# Editing a minibinder against a type 11 methyltransferase

The target, a type 11 methyltransferase from Actinomycetes (possibly a single domain of it): MKAAEVLRPGGRLAAFWHVFEPPPIVAENLAAVYRRLIPGFPPRESGPRKPALDGYRPLLARAAGGIREAGAFGESEEWRFGWQRFYTRDEWLDQMPTSGILTRLPPDALSEVLAEAGAAIDGIGGGFTMAYVTVVVTAARL

The starting minibinder, 71 residues long: RRYDAELLGMYRLRNGYAWAFHVRDKETGEERYIFLYTSDEAYRSGNQVAELIEVEVPENLTEDELDEAVQ

Here is the predicted structure of the unmutated complex.
Amino acid sequence: MKAAEVLRPGGRLAAFWHVFEPPPIVAENLAAVYRRLIPGFPPRESGPRKPALDGYRPLLARAAGGIREAGAFGESEEWRFGWQRFYTRDEWLDQMPTSGILTRLPPDALSEVLAEAGAAIDGIGGGFTMAYVTVVVTAARL
Amino acid sequence: RRYDAELLGMYRLRNGYAWAFHVRDKETGEERYIFLYTSDEAYRSGNQVAELIEVEVPENLTEDELDEAVQ
């Protein structure tokens, strides 16, 4: 593992992810825009929404396994930190182009996605609060 | 459930992002401040691996101090 090669003795390695769970109305409205405008965006799933964290379980297990296999660390731990952030329409749109699926779009297509996402956010009140859980797989360097 | 934590702030640094947490170890009662940092490249790829940086009292830790710490 490359991180073990650069950490100071006594440092603590962390692999982490910010898992977000938008309010259902926000999630549905933004997903509808993406399904119309982004080729290959997954279709709408039927049934109850699964917690976003469930999709991270294989990644968490791989991180813990990689730490164990590296042999330079104590026991790995999993930390979870809940937090929230309010986004205005413009704040959310400003960060959207850094999303992996949107980084592949030509400028004209990206502009259309941003315009339609902005309109969707306007329709639900001009802003929203995103719930986050930061999940950390961490271990102390021995 | 060993740790309670609170996000104190998010920072856009010169070449990456950092998140600051106040963490309480519920078994020992120790409190500390930690920073999770990732470079722009790691952030875009989803391969966020960083050194966890502990500090004693980061109430006034500046973006320049954070940037230097992640060198």
């Amino acid at each position: 593992m490359k991180a073990a090669e650069v950490l100071r003795p006594g440092g603590r390695l962390a692999a982490f992810w910010h898992v977000f769970e938008p309010p259902p109305i926000v999630a549905e409205n933004l997903a509808a825009v993406y399904r119309r405008l982004i080729p290959g965006f997954p279709p709408r799933e039927s049934g109850p929404r699964k917690p976003a964290l469930d999709g991270y379980r294989p990644l968490l297990a791989r991180a813990a396994g990689g730490i164990r296999e590296a042999g330079a660390f104590g026991e790995s731990e999993e930390w979870r930190f809940g937090w929230q952030r309010f986004y205005t329409r413009d704040e959310w749109l400003d960060q959207m182009p850094t999303s992996g699926i949107l980084t592949r779009l030509p400028p004209d297509a990206l502009s259309e996605v941003l315009a339609e996402a902005g309109a969707a956010i306007d329709g639900i009140g001009g802003g929203f609060t995103m719930a986050y859980v930061t999940v950390v797989v961490t271990a102390a360097r021995l | 459930r060993r740790y309670d934590a609170e996000l104190l702030g998010m920072y856009r640094l010169r070449n990456g992002y950092a998140w600051a947490f106040h963490v309480r170890d519920k078994e020992t009662g120790e409190e500390r401040y930690i920073f999770l940092y990732t470079s722009d490249e790691a952030y875009r790829s989803g391969n966020q691996v960083a050194e966890l940086i502990e500090v004693e009292v980061p109430e006034n830790l500046t973006e320049d101090e954070l940037d230097e710490a992640v060198q």

The site lies mostly on the target's β-strands, which present the aromatic side chains Phe16, Trp79, Phe81 and Trp83. The binder covers them with largely hydrophobic residues from its first three strands. Its fourth strand and the preceding loop form backbone hydrogen bonds with target Arg12, Ala14 and Phe16.

Each round edits the working design, the best one so far. Every structure and change in binding described here is a prediction, not a measurement.

## The rim and the patch around target Phe16

Round 1 combines p.Arg2Lys with p.Gly46Leu, and predicted binding is essentially unchanged. In the binder's first strand, Arg2 has no steady partner, while lysine puts a positive charge near the similarly charged target Arg80. In a binder loop, Gly46 grazes target Trp17, but leucine finds no lasting contact. Binder Arg1 gains packing against target Trp79 and backbone hydrogen bonds to Glu78 and Arg80, without net benefit. Neither edit is kept.

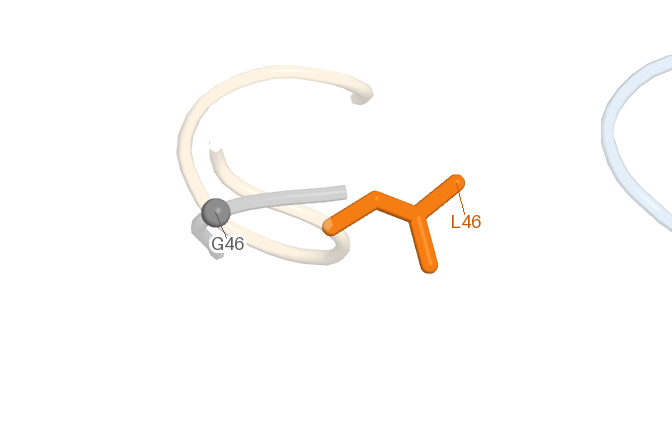
The p.Gly46Leu edit, with the old binder laid onto the new pose, the old side chain gray and the new orange; target residues, blue in close-ups, are too distant to appear. In every panel, a dashed line is a polar contact in that particular model; the description keeps to bonds found in a majority of the models.

In round 2, p.Leu36Met leaves predicted binding about the same. Leu36, in the binder's third strand, rests against target Phe16. The longer, flexible methionine also reaches target Phe81 and Thr134, but the wider contact brings no advantage, and leucine stays.

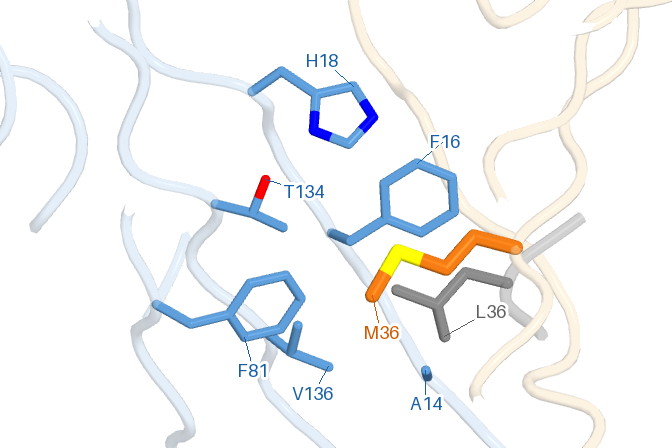
The p.Leu36Met edit among target residues including Phe16, Phe81 and Thr134.

Round 3 tries p.Gly46Asp, with no appreciable change in predicted binding. Like glycine, aspartate only brushes target Trp17, so this loop position seems to contribute little. Glycine remains.

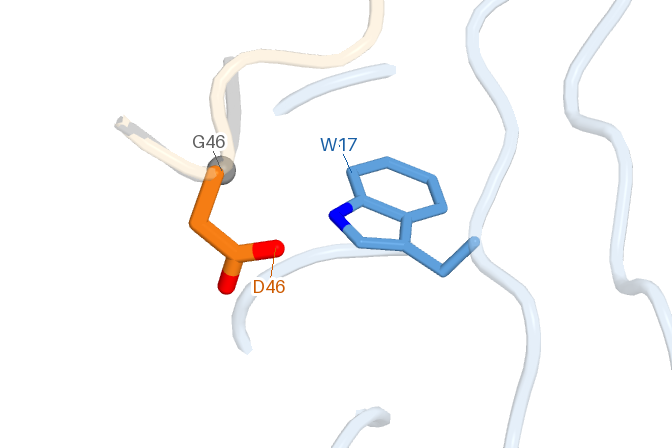
The p.Gly46Asp edit beside target Trp17.

Round 4 pairs p.Leu36Trp with p.Gln48Ile, and predicted binding is reduced. Beforehand, binder Leu36 and the loop residue Gln48 both lie against target Phe16, with Gln48 also bonding to it backbone to backbone. The edited binder cannot be placed reliably. Tryptophan may be too bulky, or branched isoleucine may disturb the loop, but the effects cannot be separated. Both are dropped.

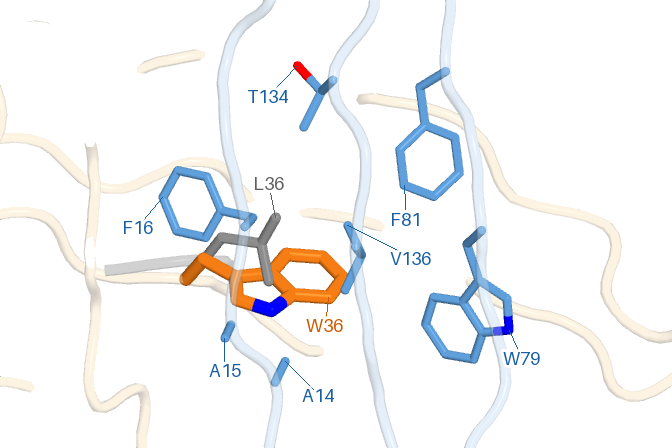
The p.Leu36Trp edit with target residues including Phe16, Trp79 and Phe81.

## The binder's second helix and the patch around target Trp83 and His18

With p.Asp67Glu in round 5, predicted binding holds level. Neither acidic side chain engages the target from this position in the binder's second helix, and aspartate is retained.

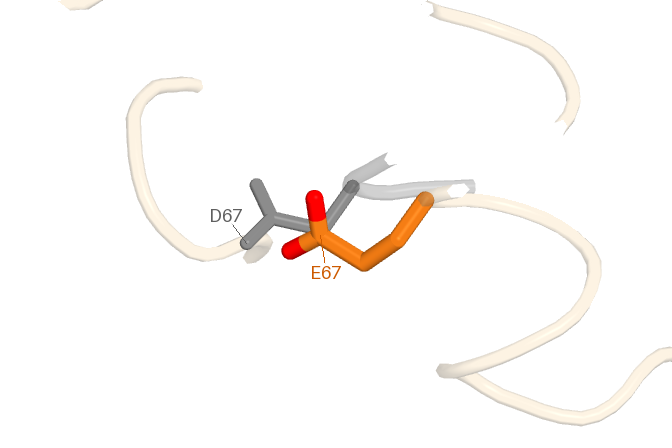
The p.Asp67Glu edit, with no target residue near enough to draw.

Round 6 introduces p.Met10Glu and p.Tyr37Val, and predicted binding is effectively unchanged. Met10, in the binder's first strand, leans on target Trp83 and Arg85; glutamate trades that packing for a salt bridge to Arg85. In the third strand, valine loses the faint contact of binder Tyr37 with target Phe16. Gains and losses may cancel, or all may be small. Neither edit goes forward.

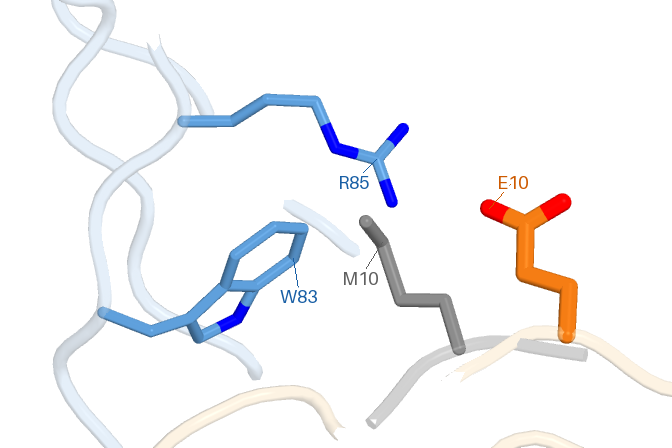
The p.Met10Glu edit beside target Trp83 and Arg85.

Round 7 makes p.Leu7Ile, which reduces predicted binding. Binder Leu7, in the first strand, sits against target Trp83, and the variant has no dependable pose. Isoleucine is the same size but branches closer to the backbone, so shape probably matters here as well as hydrophobicity. Leucine stays.

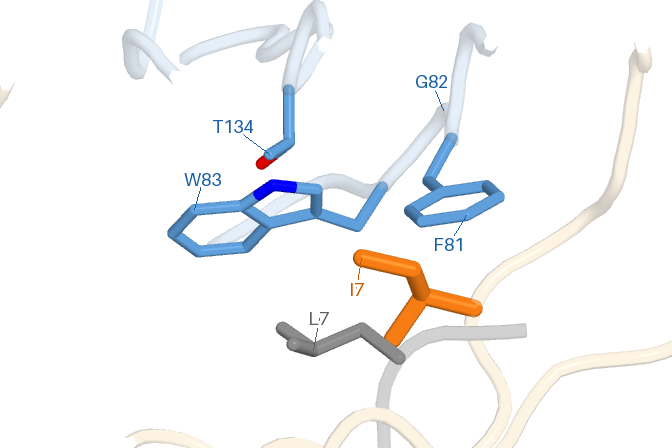
The binder's p.Leu7Ile edit near target Phe81, Gly82, Trp83 and Thr134.

After p.Trp19Tyr in round 8, predicted binding is reduced. Trp19, in the binder's second strand, covers target Phe16 and His18 and hydrogen-bonds to the histidine. Tyrosine's smaller ring may not span the same surface, although the variant's placement is too uncertain to show this. Tryptophan is retained.

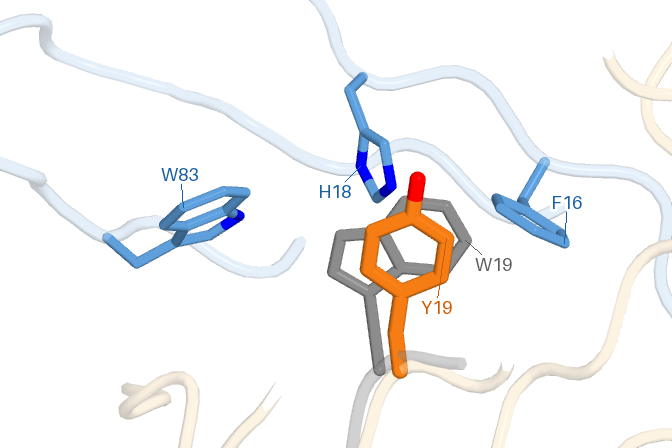
The p.Trp19Tyr edit with target Phe16, His18 and Trp83.

## The strand edges and the patch around target Phe81

Round 9 tests p.Val49Pro, and predicted binding stays about where it was. In the loop before the binder's fourth strand, valine packs against target Leu13, whereas proline only skims target Ala14 and Ala15. That packing appears dispensable, but proline offers no gain and is not adopted.

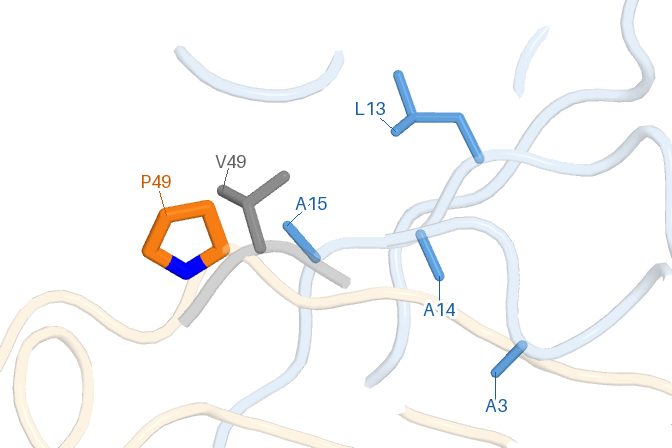
The p.Val49Pro edit near target Ala3, Leu13, Ala14 and Ala15.

Round 10 makes p.Arg2Asn, and predicted binding is improved. Where arginine has no steady contact, asparagine hydrogen-bonds to target Arg80. Binder Arg1 gains backbone bonds to target Glu78 and Arg80, and binder Tyr3 to Arg80, while binder Met10 loses its packing against target Arg85.

The Arg1 bonds also appear in round 1 without benefit, so they are unlikely to be the whole explanation. A neutral hydrogen-bond acceptor probably suits target Arg80 better than positively charged arginine or lysine. The edit enters the working design.

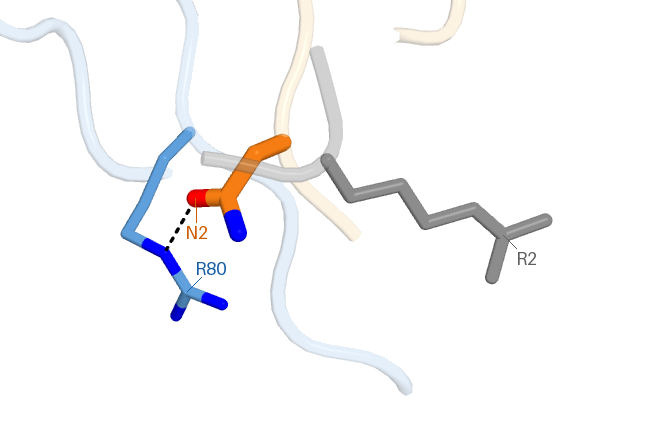
The p.Arg2Asn edit beside target Arg80, with the old binder laid onto the new pose.

In round 11, p.Ala5Phe sharply reduces predicted binding. Ala5, in the binder's first strand, tucks against target Phe81 and shares a backbone hydrogen bond with Gly82. No reliable pose emerges with phenylalanine, whose ring plausibly lacks room where the backbones come so close. Alanine stays.

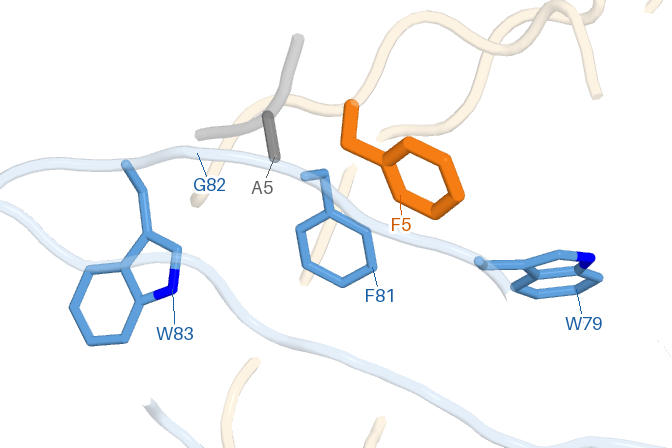
The p.Ala5Phe edit among target Trp79, Phe81, Gly82 and Trp83.

Round 12 combines p.Phe21Ser and p.Gln48Leu, and predicted binding is greatly reduced. Phe21, in the binder's second strand, contacts target Phe81 and Trp83, while binder Gln48 bonds to the backbone of target Phe16. The variant's pose is uncertain. Small, polar serine would likely leave a gap in the aromatic cluster, but the loop edit may contribute too. Both are discarded.

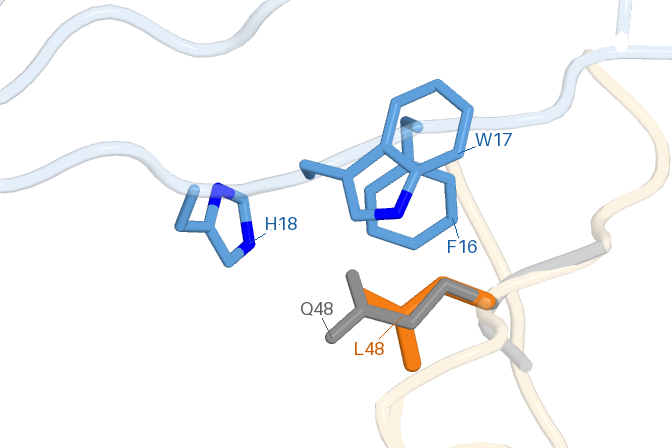
The p.Gln48Leu edit near target Phe16, Trp17 and His18.

## The binder's sheet and its outer surface

Round 13 brings p.Glu51Gln with p.Ala69Arg, and predicted binding improves. In the binder's fourth strand, Glu51 only grazes target Arg12, whereas glutamine packs against target Leu7, where a neutral side chain may sit more comfortably. Binder position 69, in the second helix, has no steady contact before or after.

Elsewhere, binder Phe21 gains contact with target Thr134, binder Trp19 loses its hydrogen bond to target His18, and binder Thr38 leaves target Phe16. Neither edit can be credited alone, and both are carried forward.

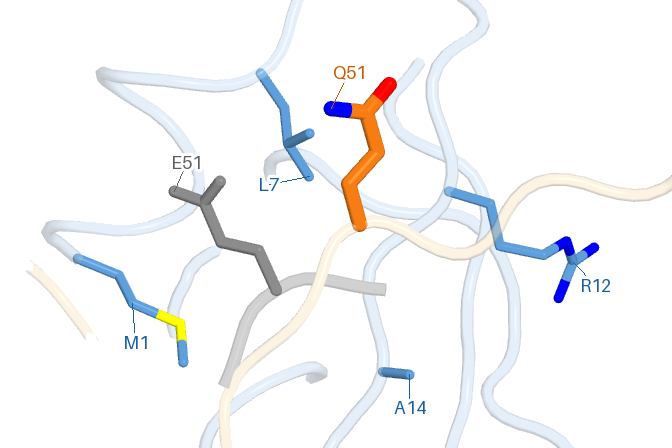
The p.Glu51Gln edit with target Met1, Leu7, Arg12 and Ala14.

With p.Ala5Thr and p.Gln48Phe in round 14, predicted binding is strongly reduced. Threonine touches target Phe81 and Gly82 but lacks alanine's backbone bond to Gly82. The hydrogen bonds from binder Asn2 to target Arg80 and from binder Tyr3 to target Gly82 also disappear.

Phenylalanine keeps glutamine's backbone bond to target Phe16 and its contact with Trp17, and adds packing against Phe16. Binder Trp19 also regains its bond to target His18. A larger residue at position 5 may be loosening the first strand, consistent with round 11, though this pair does not isolate the cause. Neither edit is kept.

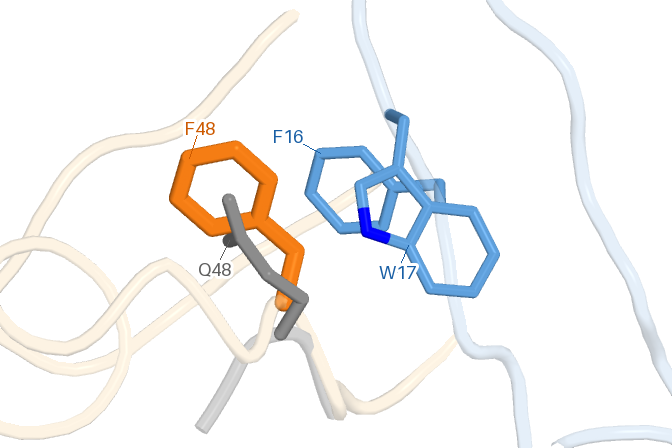
The p.Gln48Phe edit beside target Phe16 and Trp17.

Round 15 pairs p.Arg32Lys with p.Asp64Glu, and predicted binding is improved. These positions, in the binder's third strand and second helix respectively, keep their charges and have no stable target contact before or after. The contacts do not explain the gain. Both edits join the working design.

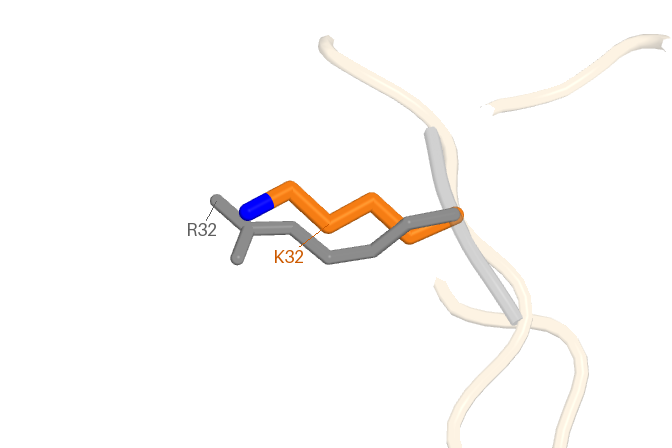
The p.Arg32Lys edit, with no target residue close enough to show.

In round 16, p.Leu36Tyr greatly reduces predicted binding. Binder Leu36 rests on target Phe16, and the tyrosine variant cannot be positioned with confidence. Since methionine is tolerated and the pair containing tryptophan is not, this space seems to suit aliphatic chains better than large, rigid rings. Leucine remains.

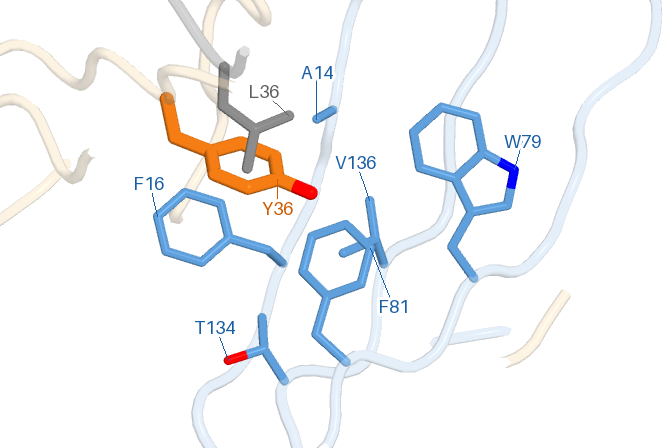
The p.Leu36Tyr edit among target residues including Phe16, Phe81 and Val136.

## The whole interface

The best design carries p.Arg2Asn, p.Arg32Lys, p.Glu51Gln, p.Asp64Glu and p.Ala69Arg. Its predicted binding is greatly improved over the start, and its interface is modelled with moderate confidence.

Its sequence: RNYDAELLGMYRLRNGYAWAFHVRDKETGEEKYIFLYTSDEAYRSGNQVAQLIEVEVPENLTEEELDERVQ

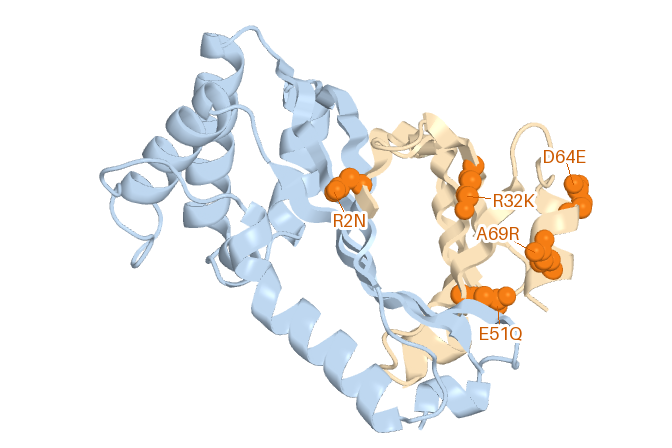
The final complex, with the target pale blue, the binder pale orange and side chains that differ from the start as orange spheres.

The predictions favor a binder that pairs backbones with the target along both edges of the site. Binder Arg1, Tyr3 and Ala5 run along target Glu78, Arg80 and Gly82, while binder Ala50 and Leu52 meet target Ala14 and Arg12. At these edges, neutral amides are favored: asparagine at binder position 2, facing target Arg80, and possibly glutamine at 51, facing target Leu7.

Over the target's aromatic surface, the predictions favor closely fitted hydrophobic side chains. That means a small alanine at binder position 5 against target Phe81, leucine at 7 against Trp83, a broad tryptophan at 19 over Phe16 and His18, and leucine or methionine at 36 against Phe16. Phenylalanine at binder position 21 probably belongs in this group too.

They argue against added bulk at binder position 5, isoleucine at 7, a smaller ring at 19 and large rings at 36. Hydrophobic replacements for binder Gln48 also deserve caution: each accompanies reduced predicted binding, though always alongside another edit that could account for the loss.